# Minibinder mutations against a trafficking protein particle complex subunit

The target was a trafficking protein particle complex subunit from saccharomyceta.

Target sequence: MSFYLAIIGTKDNAVYDLEFGTYRQGGDGKPKFSADMKQLCPFIVHSSLDIVEEMQWNTNVMHLKVIDKFYNYLISSYMTAGNIKFLLLHETRADDVIRQFFVDLYDLYVKTLMSPFYSVDQPITSAVFDQRVKMLAKKYL

Starting binder sequence: MRRPKLSEEEQRELRRLFESLSAEEKRIFRKLMREGKISEEEEEILRSAGMSKFIEFFKELAQ

A model of the two together, with the target as the first chain:
Amino acid sequence: MSFYLAIIGTKDNAVYDLEFGTYRQGGDGKPKFSADMKQLCPFIVHSSLDIVEEMQWNTNVMHLKVIDKFYNYLISSYMTAGNIKFLLLHETRADDVIRQFFVDLYDLYVKTLMSPFYSVDQPITSAVFDQRVKMLAKKYL
Amino acid sequence: MRRPKLSEEEQRELRRLFESLSAEEKRIFRKLMREGKISEEEEEILRSAGMSKFIEFFKELAQ
């Protein structure tokens, strides 16, 4: 299974993204997107943002669950209190696992916000952050 | 040829054109991406917005 994660800032800008594959069921953590899908992942996620914004008006829950589909892929989302959005393009149907991943990702993101060297909407370039996101992916996905 | 592939230039064009679409045009394009088909009226709306070659790409991708 292949995944594409994007963290979207308050101006609909991507501050972080990551392609990865499952470590479950003998997986090696490498994404298996076709060349076409690899090129389309950022566009697919970007195109879903208007759906997230419409759903915000109808609910106060943070985990919006699956918001869109693209062929065999699902797009799941998590809306933070500060209008930062997490979007995951994936192939799994395990909503509870994705929720747990997003909850822990949010805790990691909040710790990044607490740094005096980081400002909201700036790219997240910390290698430690990247490593910890990959650890969360391995733990849950 | 099984499925058209977008060049890097076409990928940039797709992103730029999508960002310029109205809210209604974006909703129609997302329907095309999800289902691989839209009505004739919906196609005309997207063609008038400059998306003609991408309509066929996404229809074929859904096959």

All structures and binding outcomes here came from computation, and none was measured.

## Around the target's Phe43 and Asp50

Round 1 applied p.Glu19Leu + p.Lys26Arg + p.Phe29Leu + p.Leu61Asp to the starting binder, the first reference, and came out about level in the prediction. In the reference, binder Glu19 lay against target His46, Lys26 formed a salt bridge with target Asp50, Phe29 touched target Phe43, and Leu61 rested on target Phe70 and Tyr71. The variant could not be placed reliably, so the tie said little about these contacts. The reference stayed.

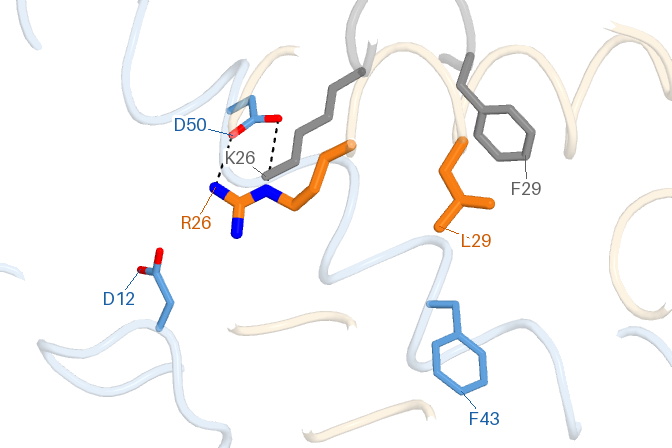
Binder p.Lys26Arg and p.Phe29Leu near target Asp12, Phe43 and Asp50, with old side chains in gray, new ones in orange and target residues in blue. These views use one predicted model apiece and draw its polar contacts as dashes; some don't hold up in repeat predictions, and the text doesn't count them.

Round 2, p.Phe18His + p.Lys26Met, was inferior by the score and was dropped. Binder Phe18 had covered target Phe43 and Ser47. Histidine is smaller and more polar, and methionine cannot replace the charge Lys26 offered to target Asp50. Either could have mattered, but the variant's position was uncertain.

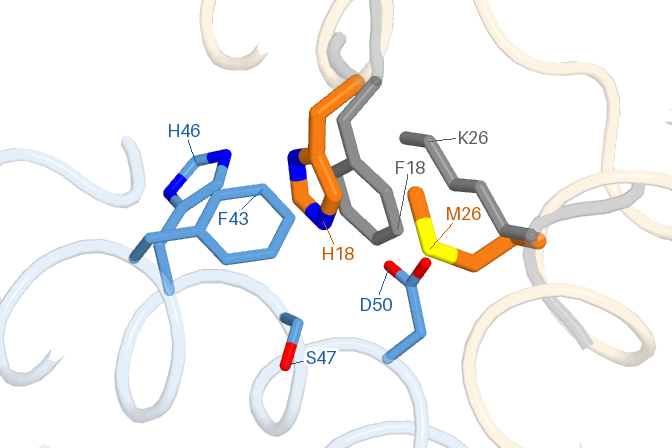
Binder p.Phe18His and p.Lys26Met, overlaid on the reference pose, near target Phe43, His46, Ser47 and Asp50.

In round 3, p.Phe18Ser + p.Phe29Tyr + p.Arg34Asn + p.Leu61Tyr came out behind in the prediction and was discarded. Serine removed one ring facing target Phe43, and tyrosine added a hydroxyl to another. Asparagine gave up the charge that paired with target Asp68, while Tyr61 brought more bulk beside target Phe70 and Tyr71. No dependable pose emerged. Both unfavorable rounds had replaced binder Phe18, hinting that its ring mattered.

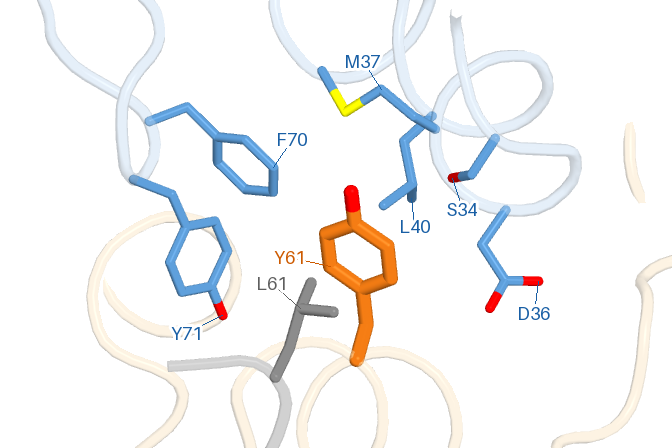
Binder p.Leu61Tyr near target Ser34, Asp36, Met37, Leu40, Phe70 and Tyr71.

## The target's helix and the neighboring strand

Round 4 introduced p.Arg15Phe + p.Ala62Arg, which came out far ahead in the prediction and became the reference. Binder Arg15 had touched only target His46, whereas Phe15 lay against both His46 and Phe43, plausibly burying more nonpolar surface. Binder Arg62 stayed against target Tyr71 but lacked alanine's backbone hydrogen bond to it.

Elsewhere, the hydrogen bond to target Gln39 passed from binder Gln11 to the backbone of Leu6. Binder Met33 also reached target Ser47, and Phe58 reached target Phe43. The gain belonged to the two mutations jointly.

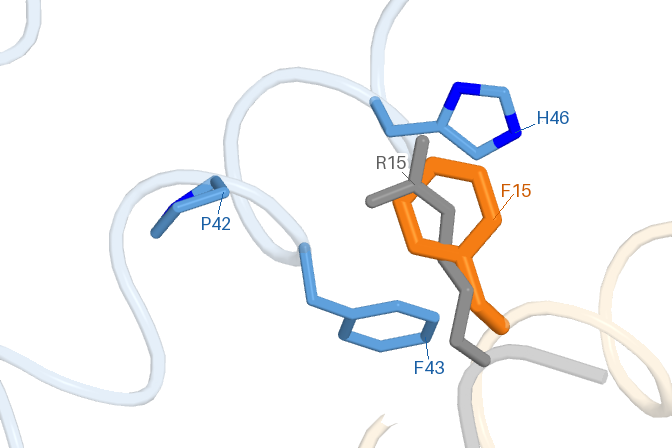
Binder p.Arg15Phe beside target Pro42, Phe43 and His46.

With p.Arg3Asn + p.Leu14Ala + p.Met33Ser + p.Arg34Asp, round 5 was far inferior by the score and was rejected. Binder Arg3 had only grazed target Asp36, but Leu14 had touched target Phe43, and Met33 had spanned target Phe43, Ile44, Ser47 and Phe70. Alanine and serine were probably too short to fill those spaces. Binder Arg34 had paired with target Asp68, which aspartate would be expected to repel. Without a trustworthy pose, these remained possible explanations only.

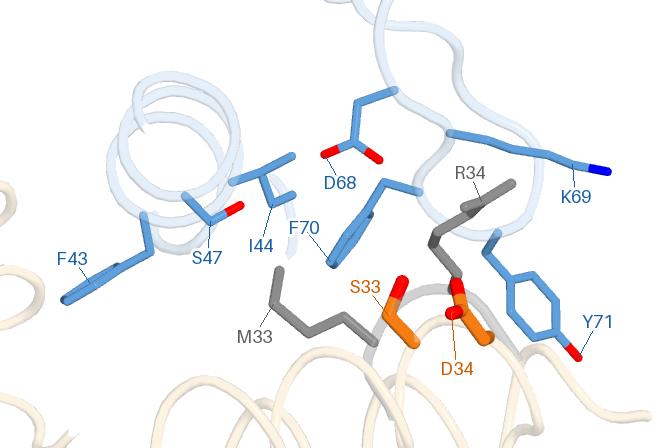
Binder p.Met33Ser and p.Arg34Asp near target Phe43, Ile44, Ser47, Asp68, Lys69, Phe70 and Tyr71.

The lone mutation of round 6, p.Phe58His, fell far behind in the prediction and was not kept. Binder Phe58 had sat among target Leu40, Phe43 and Phe70. These nonpolar side chains offer no good hydrogen-bond partners for histidine's nitrogens, which may explain why the variant could not be positioned with confidence.

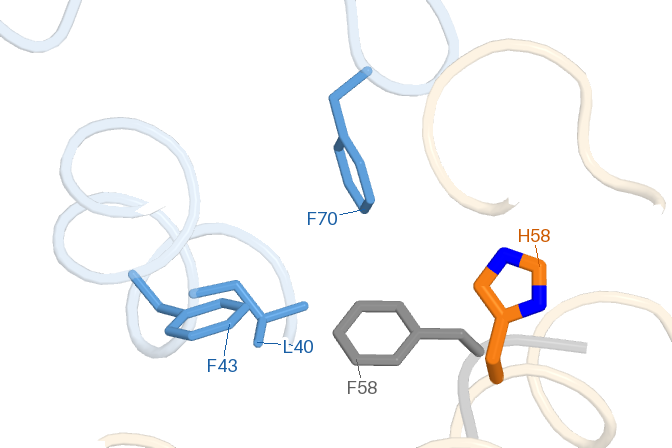
Binder p.Phe58His, overlaid on the reference pose, among target Leu40, Phe43 and Phe70.

## The rim at target His46, Tyr71 and Gln39

Round 7 tested p.Glu19Asp, which was superior by the score and became the reference. Like glutamate, binder Asp19 lay against target His46 and hydrogen-bonded to it, while binder Gln11 lost some contact with target Gln39. The contacts did not explain the gain, although a shorter side chain might give up less freedom in making the same bond.

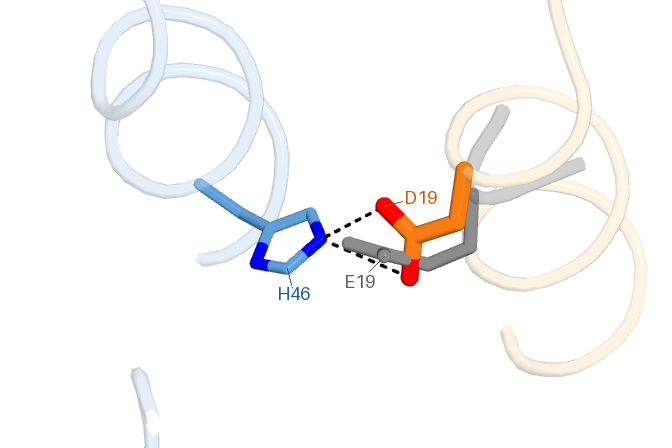
Binder p.Glu19Asp beside target His46.

For p.Leu61His in round 8, the prediction put the variant behind, and leucine was retained. Binder Leu61 had touched target Asp36 and Tyr71, with a backbone hydrogen bond to the latter. His61 kept both interactions with Tyr71 but no longer touched Asp36, suggesting that the flat ring fitted this space less well.

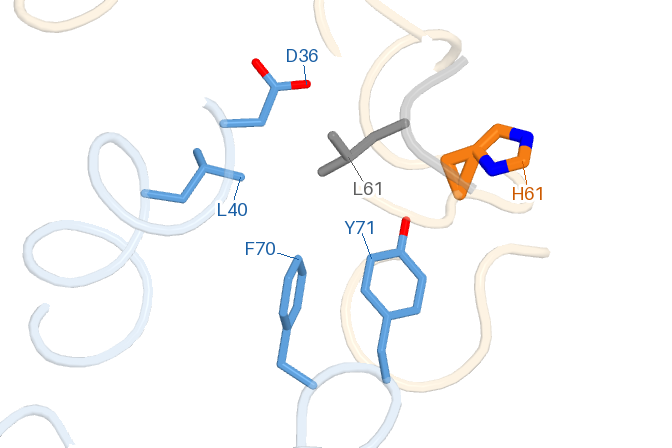
Binder p.Leu61His near target Asp36, Leu40, Phe70 and Tyr71.

Round 9 brought p.Gln11Met, which came out ahead in the prediction and was carried forward as the reference. Binder Gln11 had only brushed target Gln39, whereas methionine settled against Gln39 and Leu40. A flexible, nonpolar side chain apparently suited this edge better than an amide that had lost its hydrogen bond. The gain came despite binder Leu6 no longer resting against target Gln39 and binder Lys26 losing its salt bridge with target Asp50.

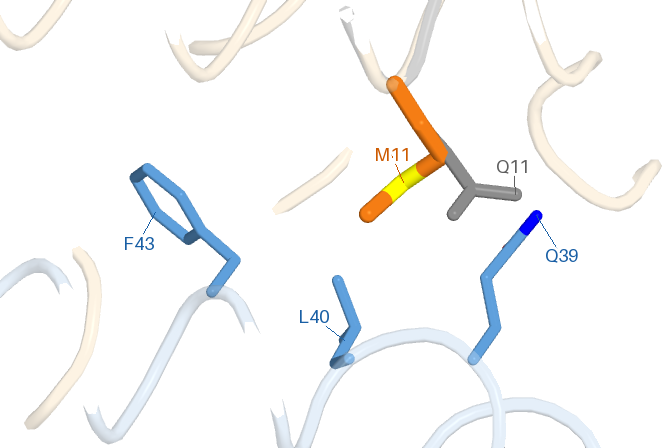
Binder p.Gln11Met near target Gln39, Leu40 and Phe43.

## Binder position 15 and the N-terminal loop

In round 10, p.Lys5Asn + p.Phe15Gln proved far inferior by the score and was abandoned. Binder Lys5 had had only a faint contact with target Gln39, and Asn5 made no lasting one. Binder Phe15 had covered target Pro42, Phe43 and His46, but Gln15 reached only Phe43.

The binder also shifted. Its Phe18 and Arg30 gained contacts with target His46, while Phe18 left target Ser47, and the hydrogen bonds from binder Leu6 to target Gln39 and binder Asp19 to target His46 disappeared. Losing the ring was the likelier cause, though this round did not isolate it.

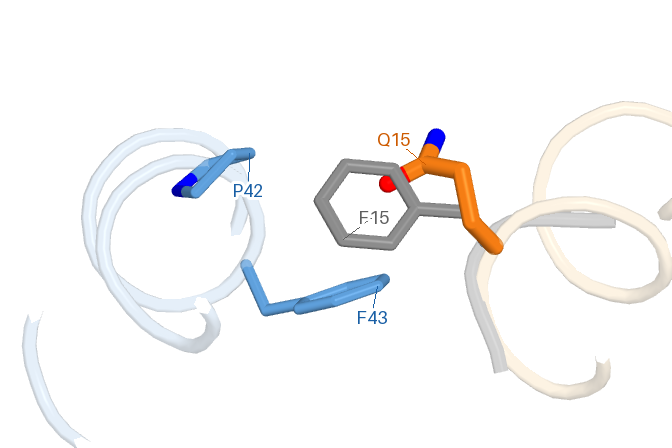
Binder p.Phe15Gln near target Pro42 and Phe43, with the earlier binder overlaid on the new pose.

Round 11 combined p.Lys5Pro + p.Phe15Tyr + p.Phe57Tyr + p.Arg62Gly and was roughly equal by the score, leaving the reference unchanged. Binder Pro5 skimmed target Ala35, Asp36 and Gln39. Tyr15 missed target Pro42 but still covered Phe43 and His46, adding a hydrogen bond to the Phe43 backbone. Binder Tyr57 stayed on target Leu40 and hydrogen-bonded to Asp36, while Gly62 traded packing against target Tyr71 for a backbone hydrogen bond. Binder Lys26 regained target Asp50, and Phe58 left target Phe43. Gains and losses may have cancelled.

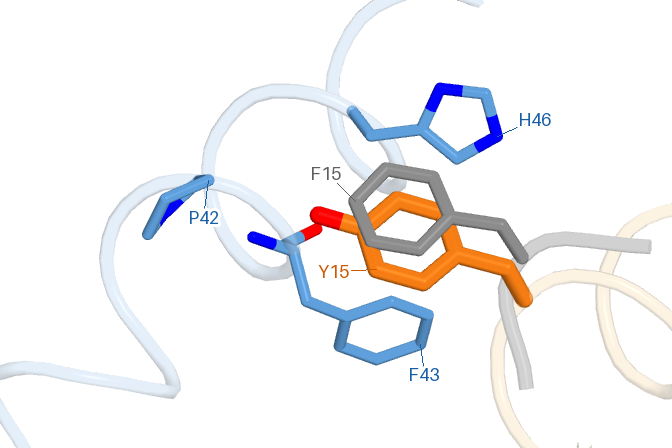
Binder p.Phe15Tyr beside target Pro42, Phe43 and His46.

The prediction for round 12, p.Arg3Pro, was essentially unchanged, so the reference stood. Binder Arg3 had no persistent target contact by this stage, and proline merely grazed target Asp36. This loop position seemed to have little need of a positive charge.

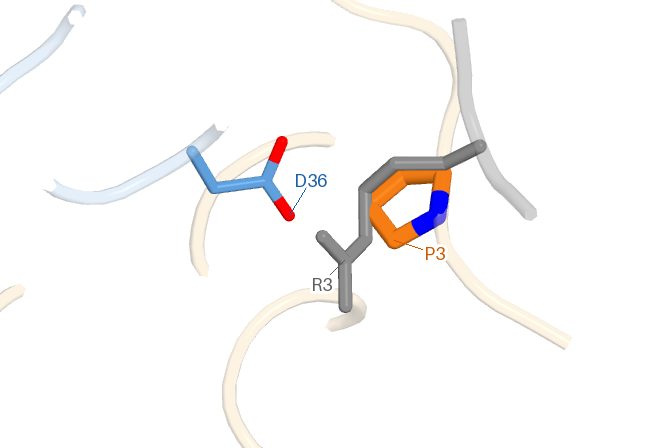
Binder p.Arg3Pro near target Asp36.

Round 13 made p.Phe15Met alone, which came out behind in the prediction and was set aside. Binder Met15 still touched target Phe43 and His46 but lost Pro42. Nonpolar character alone thus appeared insufficient. A broad aromatic face probably suited this patch, consistent with the results for arginine, glutamine and tyrosine.

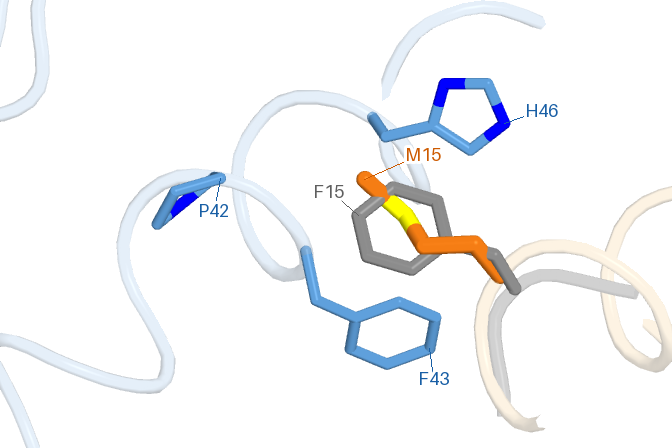
Binder p.Phe15Met beside target Pro42, Phe43 and His46.

## Target Asp36, Leu40 and the outer edges

In round 14, p.Met1Ser + p.Arg3His + p.Glu8Asp + p.Phe57Tyr was superior by the score and became the reference. Binder Ser1 and His3 lightly touched target Asp36, where their predecessors had made no stable contact. Position 8 had no steady partner before or after, and binder Tyr57 lay on target Leu40 as phenylalanine had. These small differences did not account for the gain.

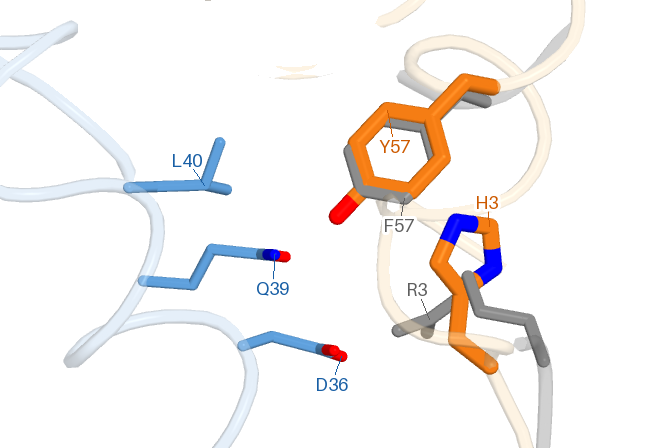
Binder p.Phe57Tyr and p.Arg3His near target Asp36, Gln39 and Leu40.

Round 15, the reversion p.Tyr57Phe, finished about even in the prediction, and tyrosine stayed. Either ring rested on target Leu40. With phenylalanine, binder Leu61 also reached Leu40, and binder Arg30 gained contact with target Ser47. The hydroxyl therefore seemed dispensable, pointing to the N-terminal mutations for the previous gain without singling one out.

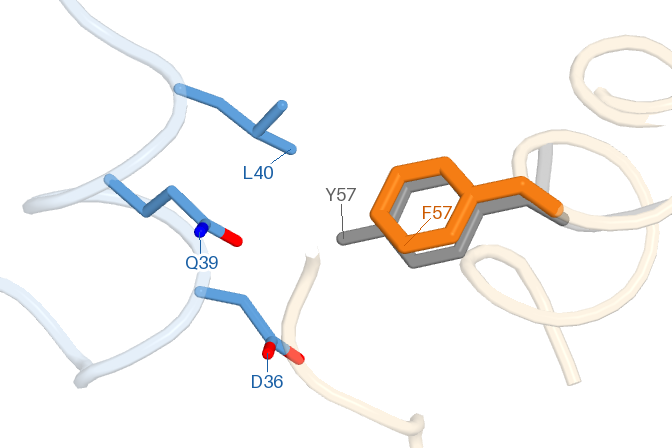
Binder p.Tyr57Phe near target Asp36, Gln39 and Leu40.

Round 16 carried p.Lys5Arg + p.Leu14Thr + p.Asp19Tyr + p.Arg62Gln, landed far behind in the prediction and was rejected. Binder position 5 moved from target Gln39 to a salt bridge and backbone hydrogen bond with Asp36. Thr14 still touched target Phe43, Tyr19 kept both interactions with target His46, and Gln62 added a backbone hydrogen bond to its contact with target Tyr71. Binder Asp8 and Tyr57 gained hydrogen bonds to target Gln39 and Asp36, respectively.

However, binder Phe58 came away from target Leu40 and Phe43, and binder Met33 from target Ser47. The extra polar bonds seemingly could not make up for a looser core, though no single mutation could be blamed.

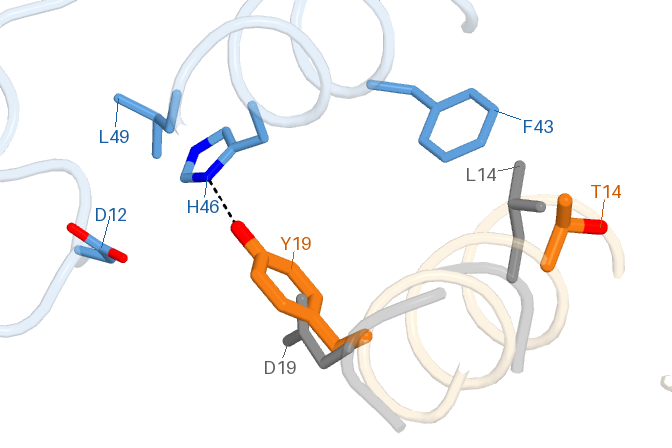
Binder p.Asp19Tyr and p.Leu14Thr near target Asp12, Phe43, His46 and Leu49.

In round 17, p.Glu35Gly was about equal by the score and was not adopted. Binder Glu35 had no regular target partner, and glycine only just reached target Tyr71. Binder Phe58 lost contact with target Phe43, as in round 11, without an evident cost.

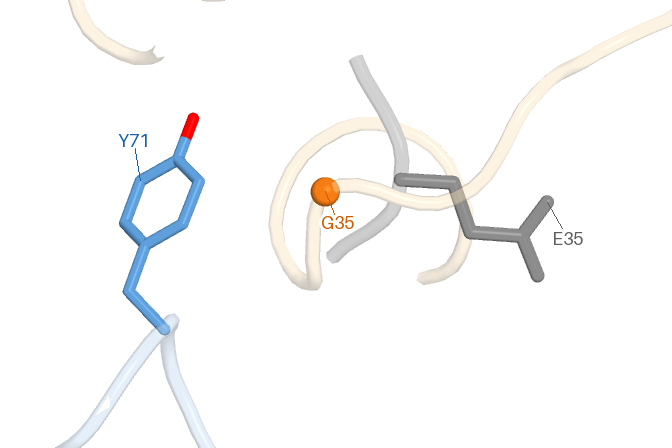
Binder p.Glu35Gly near target Tyr71.

## The overall best design

The round 14 reference was the best overall, far ahead of the start in the prediction and with a confidently modelled interface. It carried p.Met1Ser + p.Arg3His + p.Glu8Asp + p.Gln11Met + p.Arg15Phe + p.Glu19Asp + p.Phe57Tyr + p.Ala62Arg.

Final binder sequence: SRHPKLSDEEMRELFRLFDSLSAEEKRIFRKLMREGKISEEEEEILRSAGMSKFIEYFKELRQ

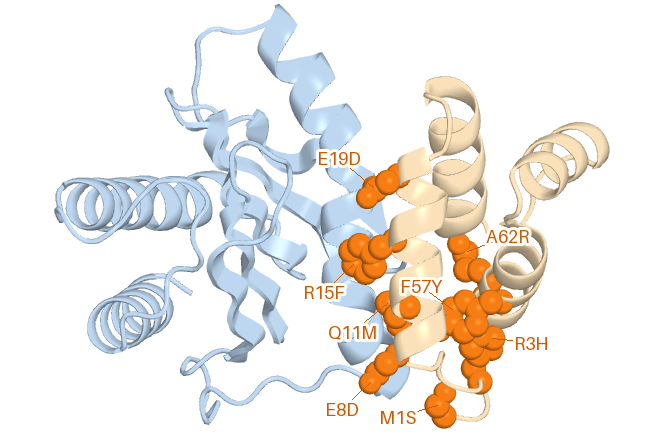
The whole final complex, with the target pale blue, the binder pale orange and side chains that differ from the start as orange spheres.

## What the target wants from a binder

The predictions favored a nonpolar core around target Phe43, built from binder Leu14, Phe15, Phe18, Phe29, Met33 and Phe58. Single mutations supported phenylalanine at 58, facing target Leu40 and Phe43, and at 15, covering target Pro42, Phe43 and His46. The other core positions were changed only in combinations, so their individual needs were less certain.

At the rim, the predictions preferred binder Met11 against target Gln39, a short acidic Asp19 at target His46, and Leu61 beside target Asp36 and Tyr71. Either phenylalanine or tyrosine served at binder position 57, over target Leu40. The final model also paired binder Lys26 and Arg30 with target Asp50, and binder Arg34 with target Asp68, although none of these salt bridges was tested alone. Binder Arg62 lay against target Tyr71, and the backbone of binder Leu6 hydrogen-bonded to target Gln39.

The predictions disfavored histidine at binder positions 58 and 61, methionine at 15, and combinations that put small or polar side chains into the core. Added hydrogen bonds at the edge did not rescue a variant whose central packing had loosened.